# A nanobody against a DUF3219 family protein from Heyndrickxia ginsengihumi

The surface this nanobody covers is made of a short helix, the edge of a β-sheet and the neighbouring loops. It belongs to a DUF3219 family protein from Heyndrickxia ginsengihumi, and displays tyrosines and phenylalanines alongside a histidine and exposed aspartates.

Target sequence: MERWIKMVSAIKINDRTINITQFQEEYNKQSKYTIRFSFHVKGGLEYHDITALLYNDSFHIVIPDRKRDFTAVIQEYYTSIGDFADEDTTATFTLTLLEI

Starting nanobody: QVQLVESGGGLVQAGGSLRLSCAASGNIKAPLTVGWYRQTPGSQRELVATIALLKNVGAGNTNYVDSVKGRFTISGDNAKNTVYLQMSSLKPEDTAVYYCNLFVLYRDTGGTGEYWGQGTQVTVSS

Structure prediction before any mutation:
Amino acid sequence: MERWIKMVSAIKINDRTINITQFQEEYNKQSKYTIRFSFHVKGGLEYHDITALLYNDSFHIVIPDRKRDFTAVIQEYYTSIGDFADEDTTATFTLTLLEI
Amino acid sequence: QVQLVESGGGLVQAGGSLRLSCAASGNIKAPLTVGWYRQTPGSQRELVATIALLKNVGAGNTNYVDSVKGRFTISGDNAKNTVYLQMSSLKPEDTAVYYCNLFVLYRDTGGTGEYWGQGTQVTVSS
Repeated sequence: MERWIKMVSAIKINDRTINITQFQEEYNKQSKYTIRFSFHVKGGLEYHDITALLYNDSFHIVIPDRKRDFTAVIQEYYTSIGDFADEDTTATFTLTLLEI
Repeated sequence: QVQLVESGGGLVQAGGSLRLSCAASGNIKAPLTVGWYRQTPGSQRELVATIALLKNVGAGNTNYVDSVKGRFTISGDNAKNTVYLQMSSLKPEDTAVYYCNLFVLYRDTGGTGEYWGQGTQVTVSS
């Protein structure tokens, strides 16, 4: 099998489209779908909107390039250091989501 | 709507420890992101540490500037809307006014806001 896998450059989290990088996908030991990806968030209002979006028990995920539509929870959450109050600053968010 | 109160500052000898607290009260459903900053006279306020608090994800995501890594620990208690900065192995160059900055989710309409504390002095003598 060759490495002709279509890159995933965007996903939807609760109807918000997020442009992403470093997309990885796998099935865990219980055959549950798991994805890991990164995206950039500007400080200020965007940082507020994204952190409020992520403050939920579960999330509706759509991956158009995989024709996937599922509910997930956050397993891991990491951000780069940055001055999140400064609109000229950009942080990198990395999420690991697990299908439920 | 929301008030922040920092505490825990003071005078300490080099090598000592202090624990700063940043307590939020008022119209707050949840703290989303907390940052500790510090400032010396004549300089701009600089970031020290951050923690992002998620609803169901452990202790949150922490980050530190290189000059405090291994010496400072940021942590949160969502039930008390309080964030802490444990400072150890303190050096004279850590002397500054420390401020907390809090992004909150409001209890009412799900709006958000940003709040700064009044500052607490930390003085490290050699």

Numbering is sequential along each chain and follows no antibody scheme. Nothing here is measured: the structures are models, and every effect on binding is a computed judgement of how the interface scores.

At the start, the binder's CDR1 lies against the target's helix and Y55, while CDR2 spans target Y77 and the loop from Y55 to D57. CDR3 reaches target H48, and the framework meets the stretch from target T79 to D83. Each round alters the incumbent, the best design so far, and is compared with it.

## Round 1: G35K

The predicted effect of G35K, in CDR1, is negative. The binder's glycine only grazes target F84, and with lysine the model cannot place the nanobody reliably. A long, charged side chain may find no room so close to that ring. Glycine stays.

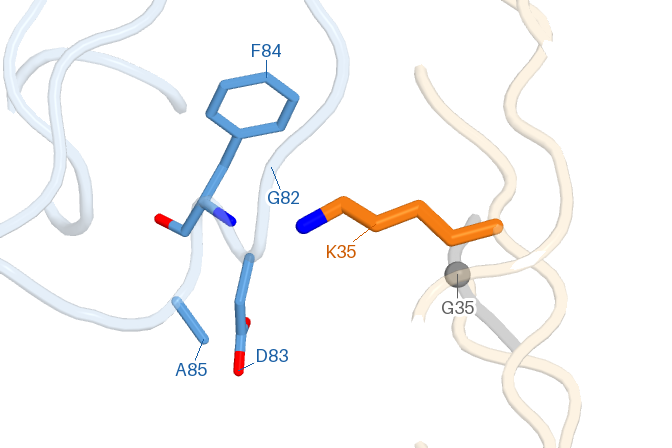
Binder G35K near target D83 and F84, with the old side chain gray, the new one orange and target residues blue, as in all close-ups. In every panel, a dashed line is a polar contact in that particular model; only those that persist from model to model count as bonds in the text.

## Round 2: L54R

L54R, in CDR2, is predicted to be severely damaging. The binder's leucine rests against target Y77 and the target's own L54, whereas the arginine variant has no dependable binding mode. A charged group is plausibly a poor match for this hydrophobic patch, and leucine is retained.

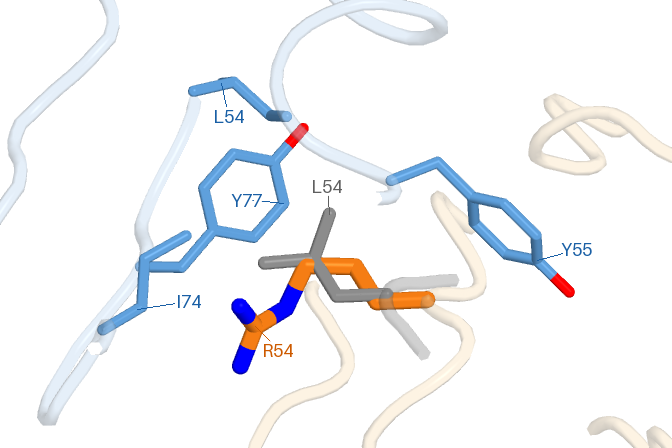
Binder L54R beside target L54, Y55, I74 and Y77.

## Round 3: L105W

With L105W in CDR3, the modelled interaction gets weaker. Binder L105 leans on target Y55, but tryptophan leaves the complex poorly defined. The indole may be too bulky to take the leucine's place against the tyrosine. The incumbent stands.

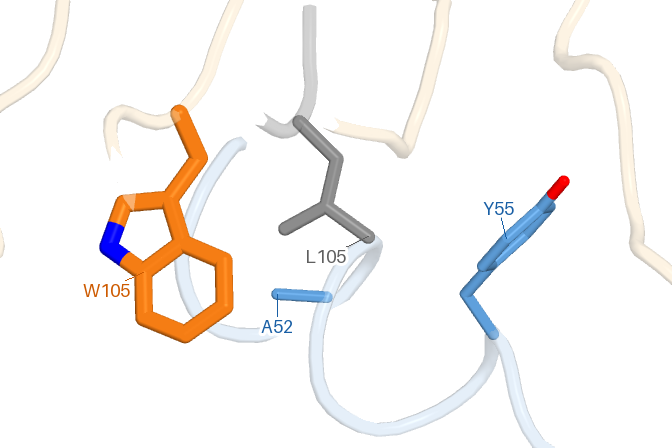
Binder L105W next to target A52 and Y55.

## Round 4: L54F and L105F

The pair L54F and L105F is inferior by the score and is dropped. The binder's L54 meets target L54 and Y77, and its L105 meets target Y55; with phenylalanine at both, no convincing arrangement emerges. Hydrophobic character is preserved, so shape or size is the likelier problem, though either change could be responsible.

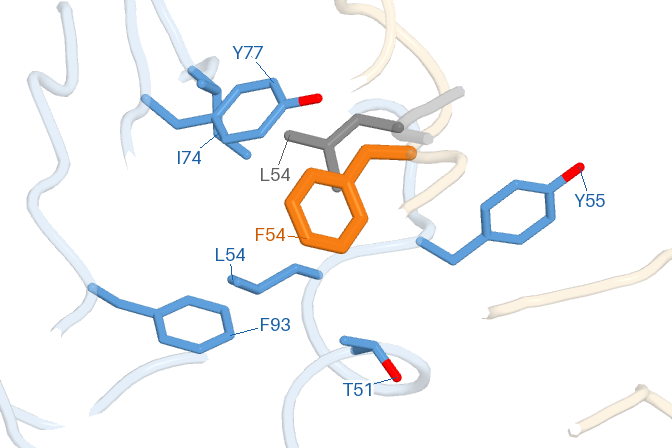
Binder L54F among target L54, Y55, Y77 and F93.

## Round 5: K55R

K55R, in CDR2, is predicted to be tolerated, with no clear gain. The binder's lysine runs along target Y55, N56 and D57 and forms a salt bridge with D57. Arginine keeps the bridge and the Y55 contact but loses N56. The two basic side chains appear about equivalent, and lysine remains.

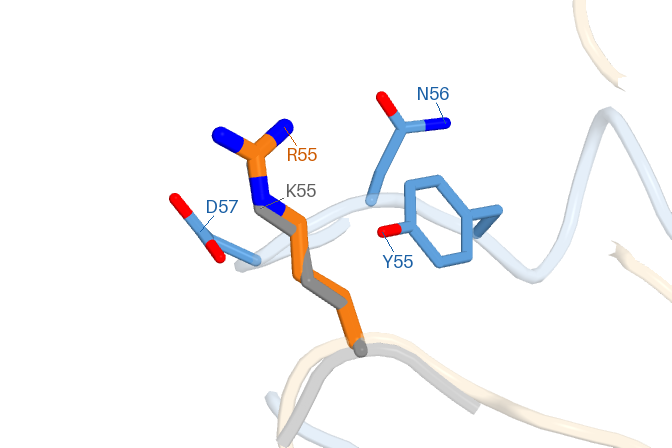
Binder K55R at the target loop of Y55, N56 and D57.

## Round 6: V34L and L54N

Together, V34L in CDR1 and L54N in CDR2 have a strongly negative predicted effect. Binder V34 only brushes target F84, while binder L54 sits against target L54 and Y77. The variant cannot be positioned with confidence. A polar amide in the hydrophobic patch is a reasonable suspect, but the larger residue at 34 may contribute. Neither change is kept.

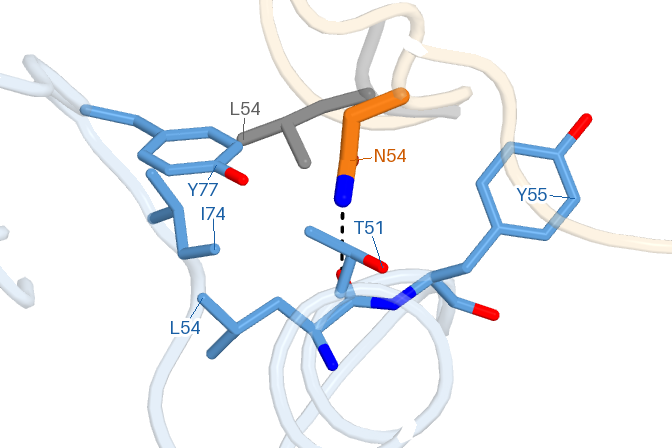
Binder L54N near target T51, L54, Y55 and Y77.

## Round 7: L54V and K55V

The modelled interaction gets much weaker with L54V and K55V, and no trustworthy complex remains. At binder position 54, valine may be too short to reach target L54 and Y77; at 55, it cannot form the salt bridge to target D57. Adjacent β-branched residues could also distort CDR2. These possibilities cannot be separated, and both changes are discarded.

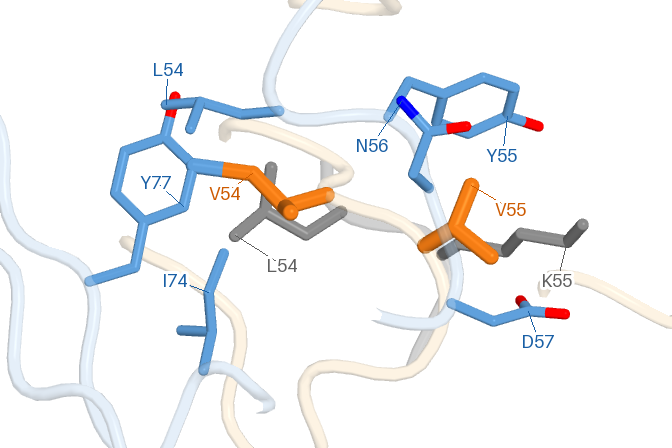
Binder L54V and K55V facing target L54, Y55, D57 and Y77.

## Round 8: A52I and G58P

A design carrying A52I and G58P, both in CDR2, is superior by the score. Binder A52 touches only target Y77. Isoleucine extends to target Y47, T79 and F93 as well, and its backbone hydrogen-bonds to Y77. Elsewhere, binder V57 gains contact with target Y77, binder N61 makes a backbone hydrogen bond to the same residue, and binder W116 reaches target A85.

Isoleucine seems to fill an aromatic-lined hollow that alanine leaves vacant. Binder position 58 has no lasting target contact before or after, but proline may stiffen the loop, so the credit cannot be assigned. Both changes enter the incumbent.

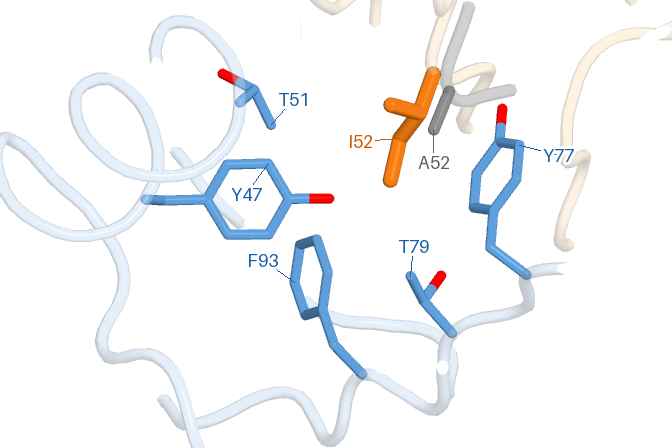
Binder A52I amid target Y47, Y77, T79 and F93.

## Round 9: T33L

T33L, in CDR1, is predicted to be advantageous and is carried forward. The binder's threonine contacts target Y47, T51 and F84. Leucine keeps these and adds target H48, which binder E114 now also touches. A longer, wholly nonpolar side chain probably covers these rings better than threonine with its hydroxyl.

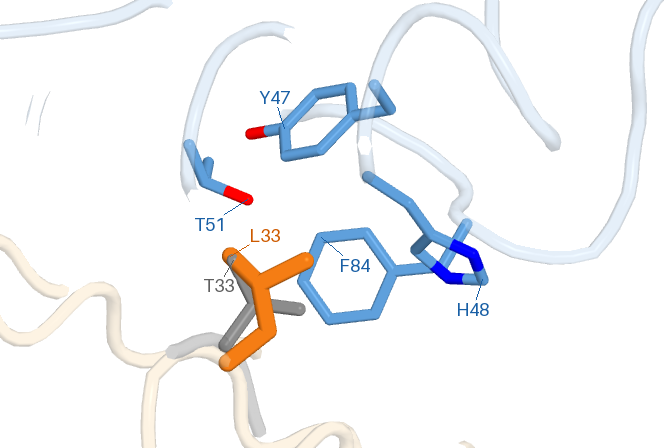
Binder T33L against target Y47, H48, T51 and F84.

## Round 10: F103Y

For F103Y, in CDR3, the predicted effect is negative. Either ring lies against target H48, so the contacts do not explain the loss. The added hydroxyl might be partly buried without a hydrogen-bond partner. The binder keeps phenylalanine.

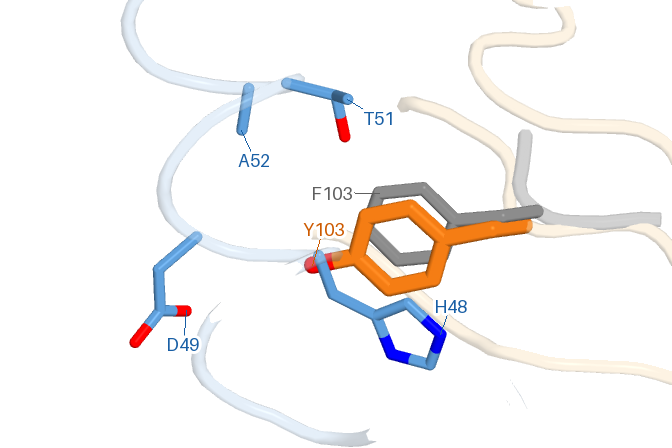
Binder F103Y beside target H48, D49, T51 and A52.

## Round 11: L105P

The L105P variant is inferior by the score. Where the binder's leucine meets target Y55, proline meets target H48, and the interface shifts. Binder P31 picks up target Y55, and binder I52 and F103 gain target F84. However, binder L32 loses target Y55, binder L33 loses target H48, and binder L47 loses target D83. Along with the tryptophan result, this suggests that leucine's size and flexibility help seat CDR3. It stays.

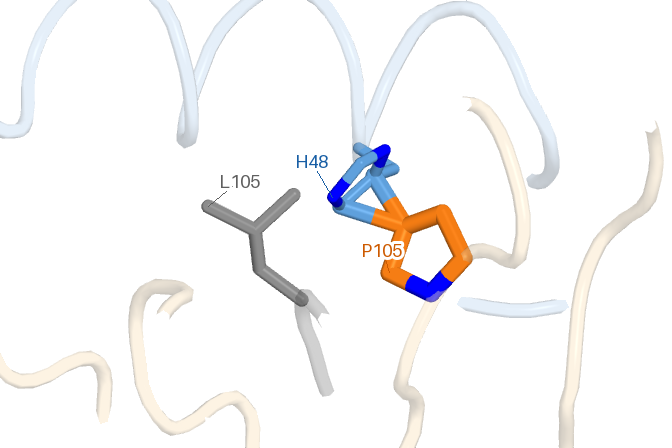
Binder L105P near target H48, with the old binder laid onto the new pose.

## Round 12: L54Y

L54Y makes the modelled interaction far weaker and is rejected. The binder's leucine fits against target L54 and Y77, but with tyrosine the placement of the nanobody becomes uncertain. As arginine also fares badly on its own, the site appears to be selective for leucine's shape and nonpolar character.

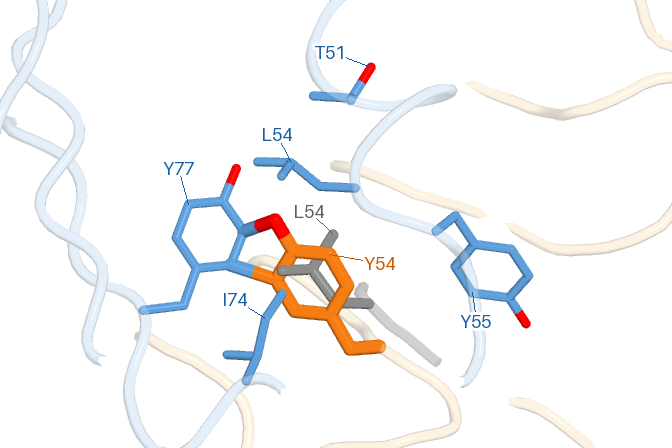
Binder L54Y among target L54, Y55, I74 and Y77.

## Round 13: L33F and I52Y

In combination, L33F and I52Y are predicted to be damaging. Phenylalanine at binder 33 keeps target Y47 and F84 but gives up H48 and T51. Tyrosine at binder 52 retains target Y47, T79 and the backbone bond to Y77, and now leans on Y77 while losing F93.

Around them, binder L47 slides from target D83 to G82, binder T50 loses target F84, and binder E114 loses target H48. Binder L32 and F103 gain target T51 and Y47, respectively. The rings may fit less snugly than the aliphatic chains, although neither can be singled out. The incumbent is unchanged.

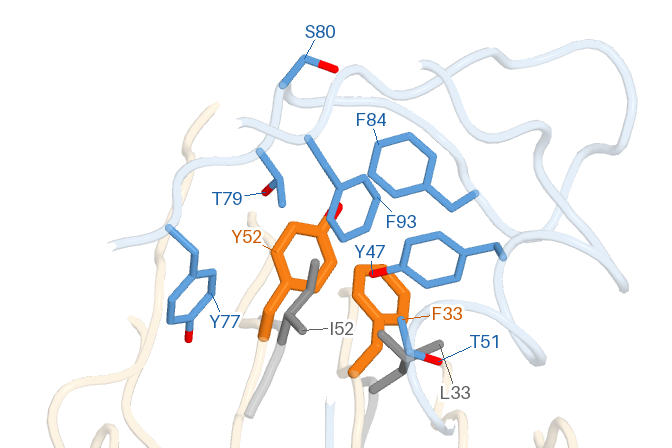
Binder I52Y and L33F near target Y47, Y77, T79, F84 and F93.

## Round 14: E114V

The predicted effect of E114V, in CDR3, is positive, and valine joins the incumbent. Both glutamate and valine touch target H48, so no new partner accounts for the gain. Valine may offer the histidine a better nonpolar surface, or it may help to remove a negative charge close to a helix that carries target D49.

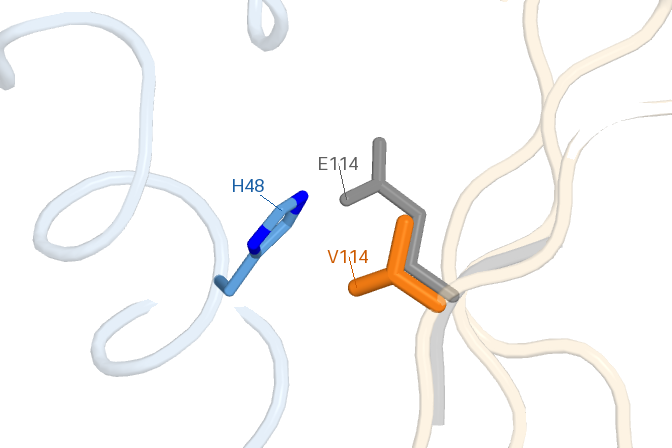
Binder E114V next to target H48.

## Round 15: K29S and P31I

With K29S and P31I in CDR1, the modelled interaction gets stronger, and both are adopted. Neither position touches the target consistently, before or after, so the contacts offer no explanation. The pair might alter how the loop presents binder A30, L32 and L33, but the share of each change is unknown.

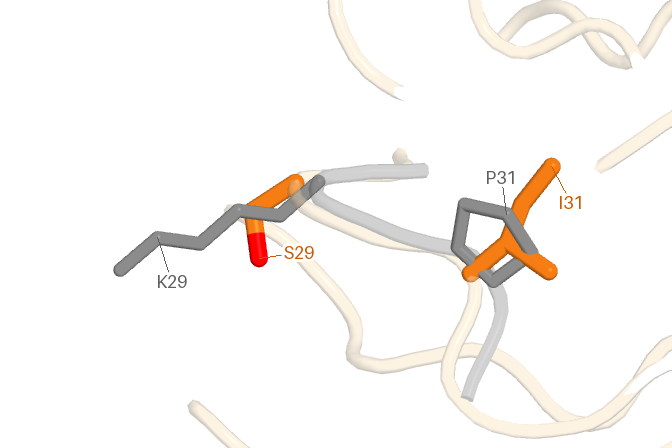
Binder P31I and K29S, with no target residue close enough to be drawn.

## Round 16: I52Y

On its own, I52Y is far inferior by the score. In this incumbent, binder I52 contacts target Y47, Y77 and F93. Tyrosine keeps these, adds target T51 and T79, and hydrogen-bonds to Y47. Yet binder N63 loses its hydrogen bond to the backbone of target S80, and binder L47 again moves from target D83 to G82.

The ring may overfill the hollow and displace the framework, at a cost that its new contacts do not repay. The penalty is larger than with L33F alongside, though the incumbent has changed since then. Isoleucine stays.

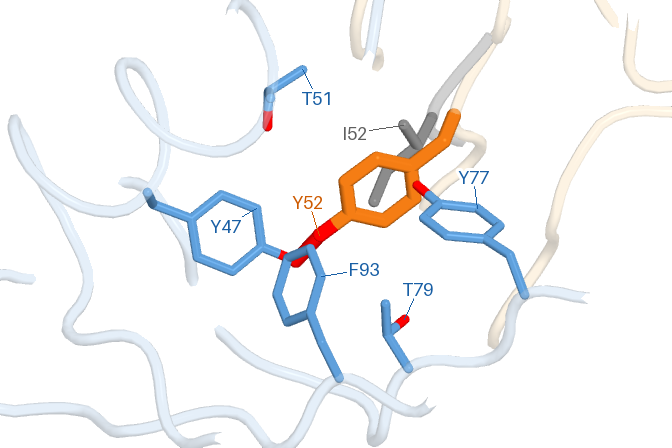
Binder I52Y surrounded by target Y47, T51, Y77, T79 and F93.

## Round 17: K55M

K55M is predicted to be neutral. Methionine follows the binder's lysine along target Y55, N56 and D57, without the salt bridge. Since arginine is also tolerated, a long, flexible side chain seems to matter more here than charge. With no clear advantage to switching, the incumbent keeps lysine.

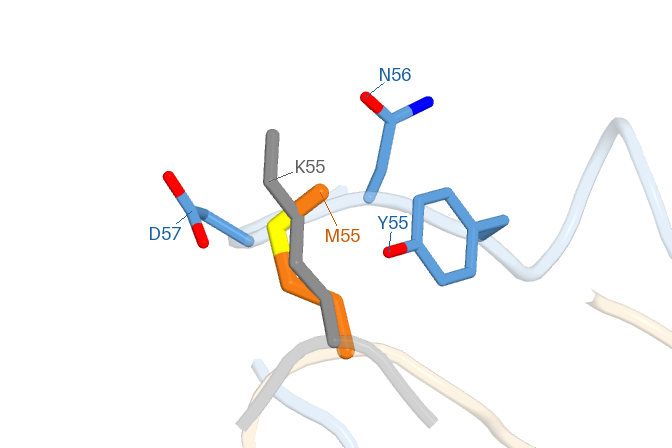
Binder K55M alongside target Y55, N56 and D57.

## Round 18: L54D and K55Y

L54D with K55Y is predicted to be highly damaging, and the model settles on no reliable complex. Aspartate puts a charge where binder L54 meets target Y77. Tyrosine replaces the flexible chain of binder K55 along target Y55 to D57 and removes its salt bridge. The history of position 54 makes aspartate the likelier cause, but tyrosine is not tested alone. Neither is retained.

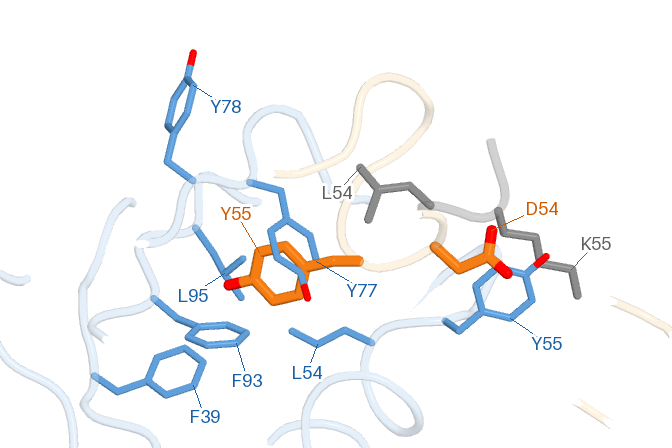
Binder K55Y and L54D near target L54, Y55, Y77 and F93, with the variant laid onto the earlier design's pose.

## The resulting design

The best design is the incumbent from round 15, carrying K29S, P31I, T33L, A52I, G58P and E114V. It is far superior to the starting nanobody by the score, and its interface is modelled with confidence.

Final nanobody: QVQLVESGGGLVQAGGSLRLSCAASGNISAILLVGWYRQTPGSQRELVATIILLKNVPAGNTNYVDSVKGRFTISGDNAKNTVYLQMSSLKPEDTAVYYCNLFVLYRDTGGTGVYWGQGTQVTVSS

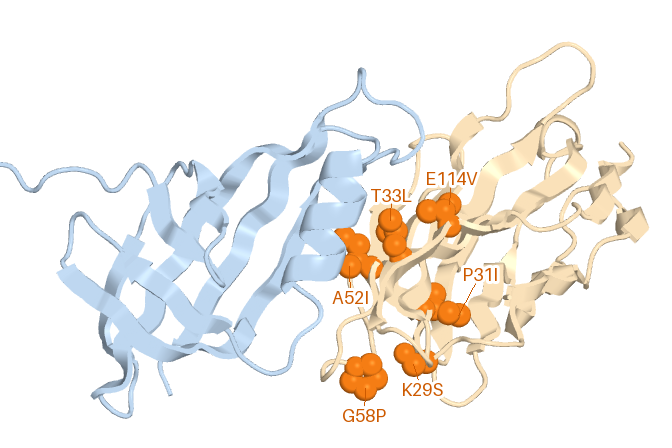
The whole final complex, with the target pale blue, the binder pale orange and the side chains that differ from the start as orange spheres.

## What this target wants from a binder

The predictions favor medium-sized aliphatic side chains against the target's aromatic surface. Binder L33 covers target Y47 and F84, binder I52 sits among target Y47, Y77 and F93, and binder L54 meets target Y77. Target Y55 is covered by binder A30, L32 and L105. At target H48, the preferred binder residues are phenylalanine over tyrosine at 103 and valine over glutamate at 114.

Polar contacts border this core. Binder N56 hydrogen-bonds to target D57, binder Y37 to target D83, and binder N61 and N63 to target T79, with N63 also reaching the backbone of target S80. These positions are never varied, so their importance is untested. Binder position 55 accepts lysine, arginine or methionine, making its salt bridge look optional. Binder S29, I31 and P58 have no steady target contact and are supported only as parts of paired changes.

Above all, the predictions argue against replacing binder L54, since every variant that does so scores lower. They also disfavor lysine at binder position 35, tyrosine at 52, and tryptophan or proline at 105. On this surface, they reward a nonpolar side chain that fits the available space over a larger ring, even one that touches more of the target.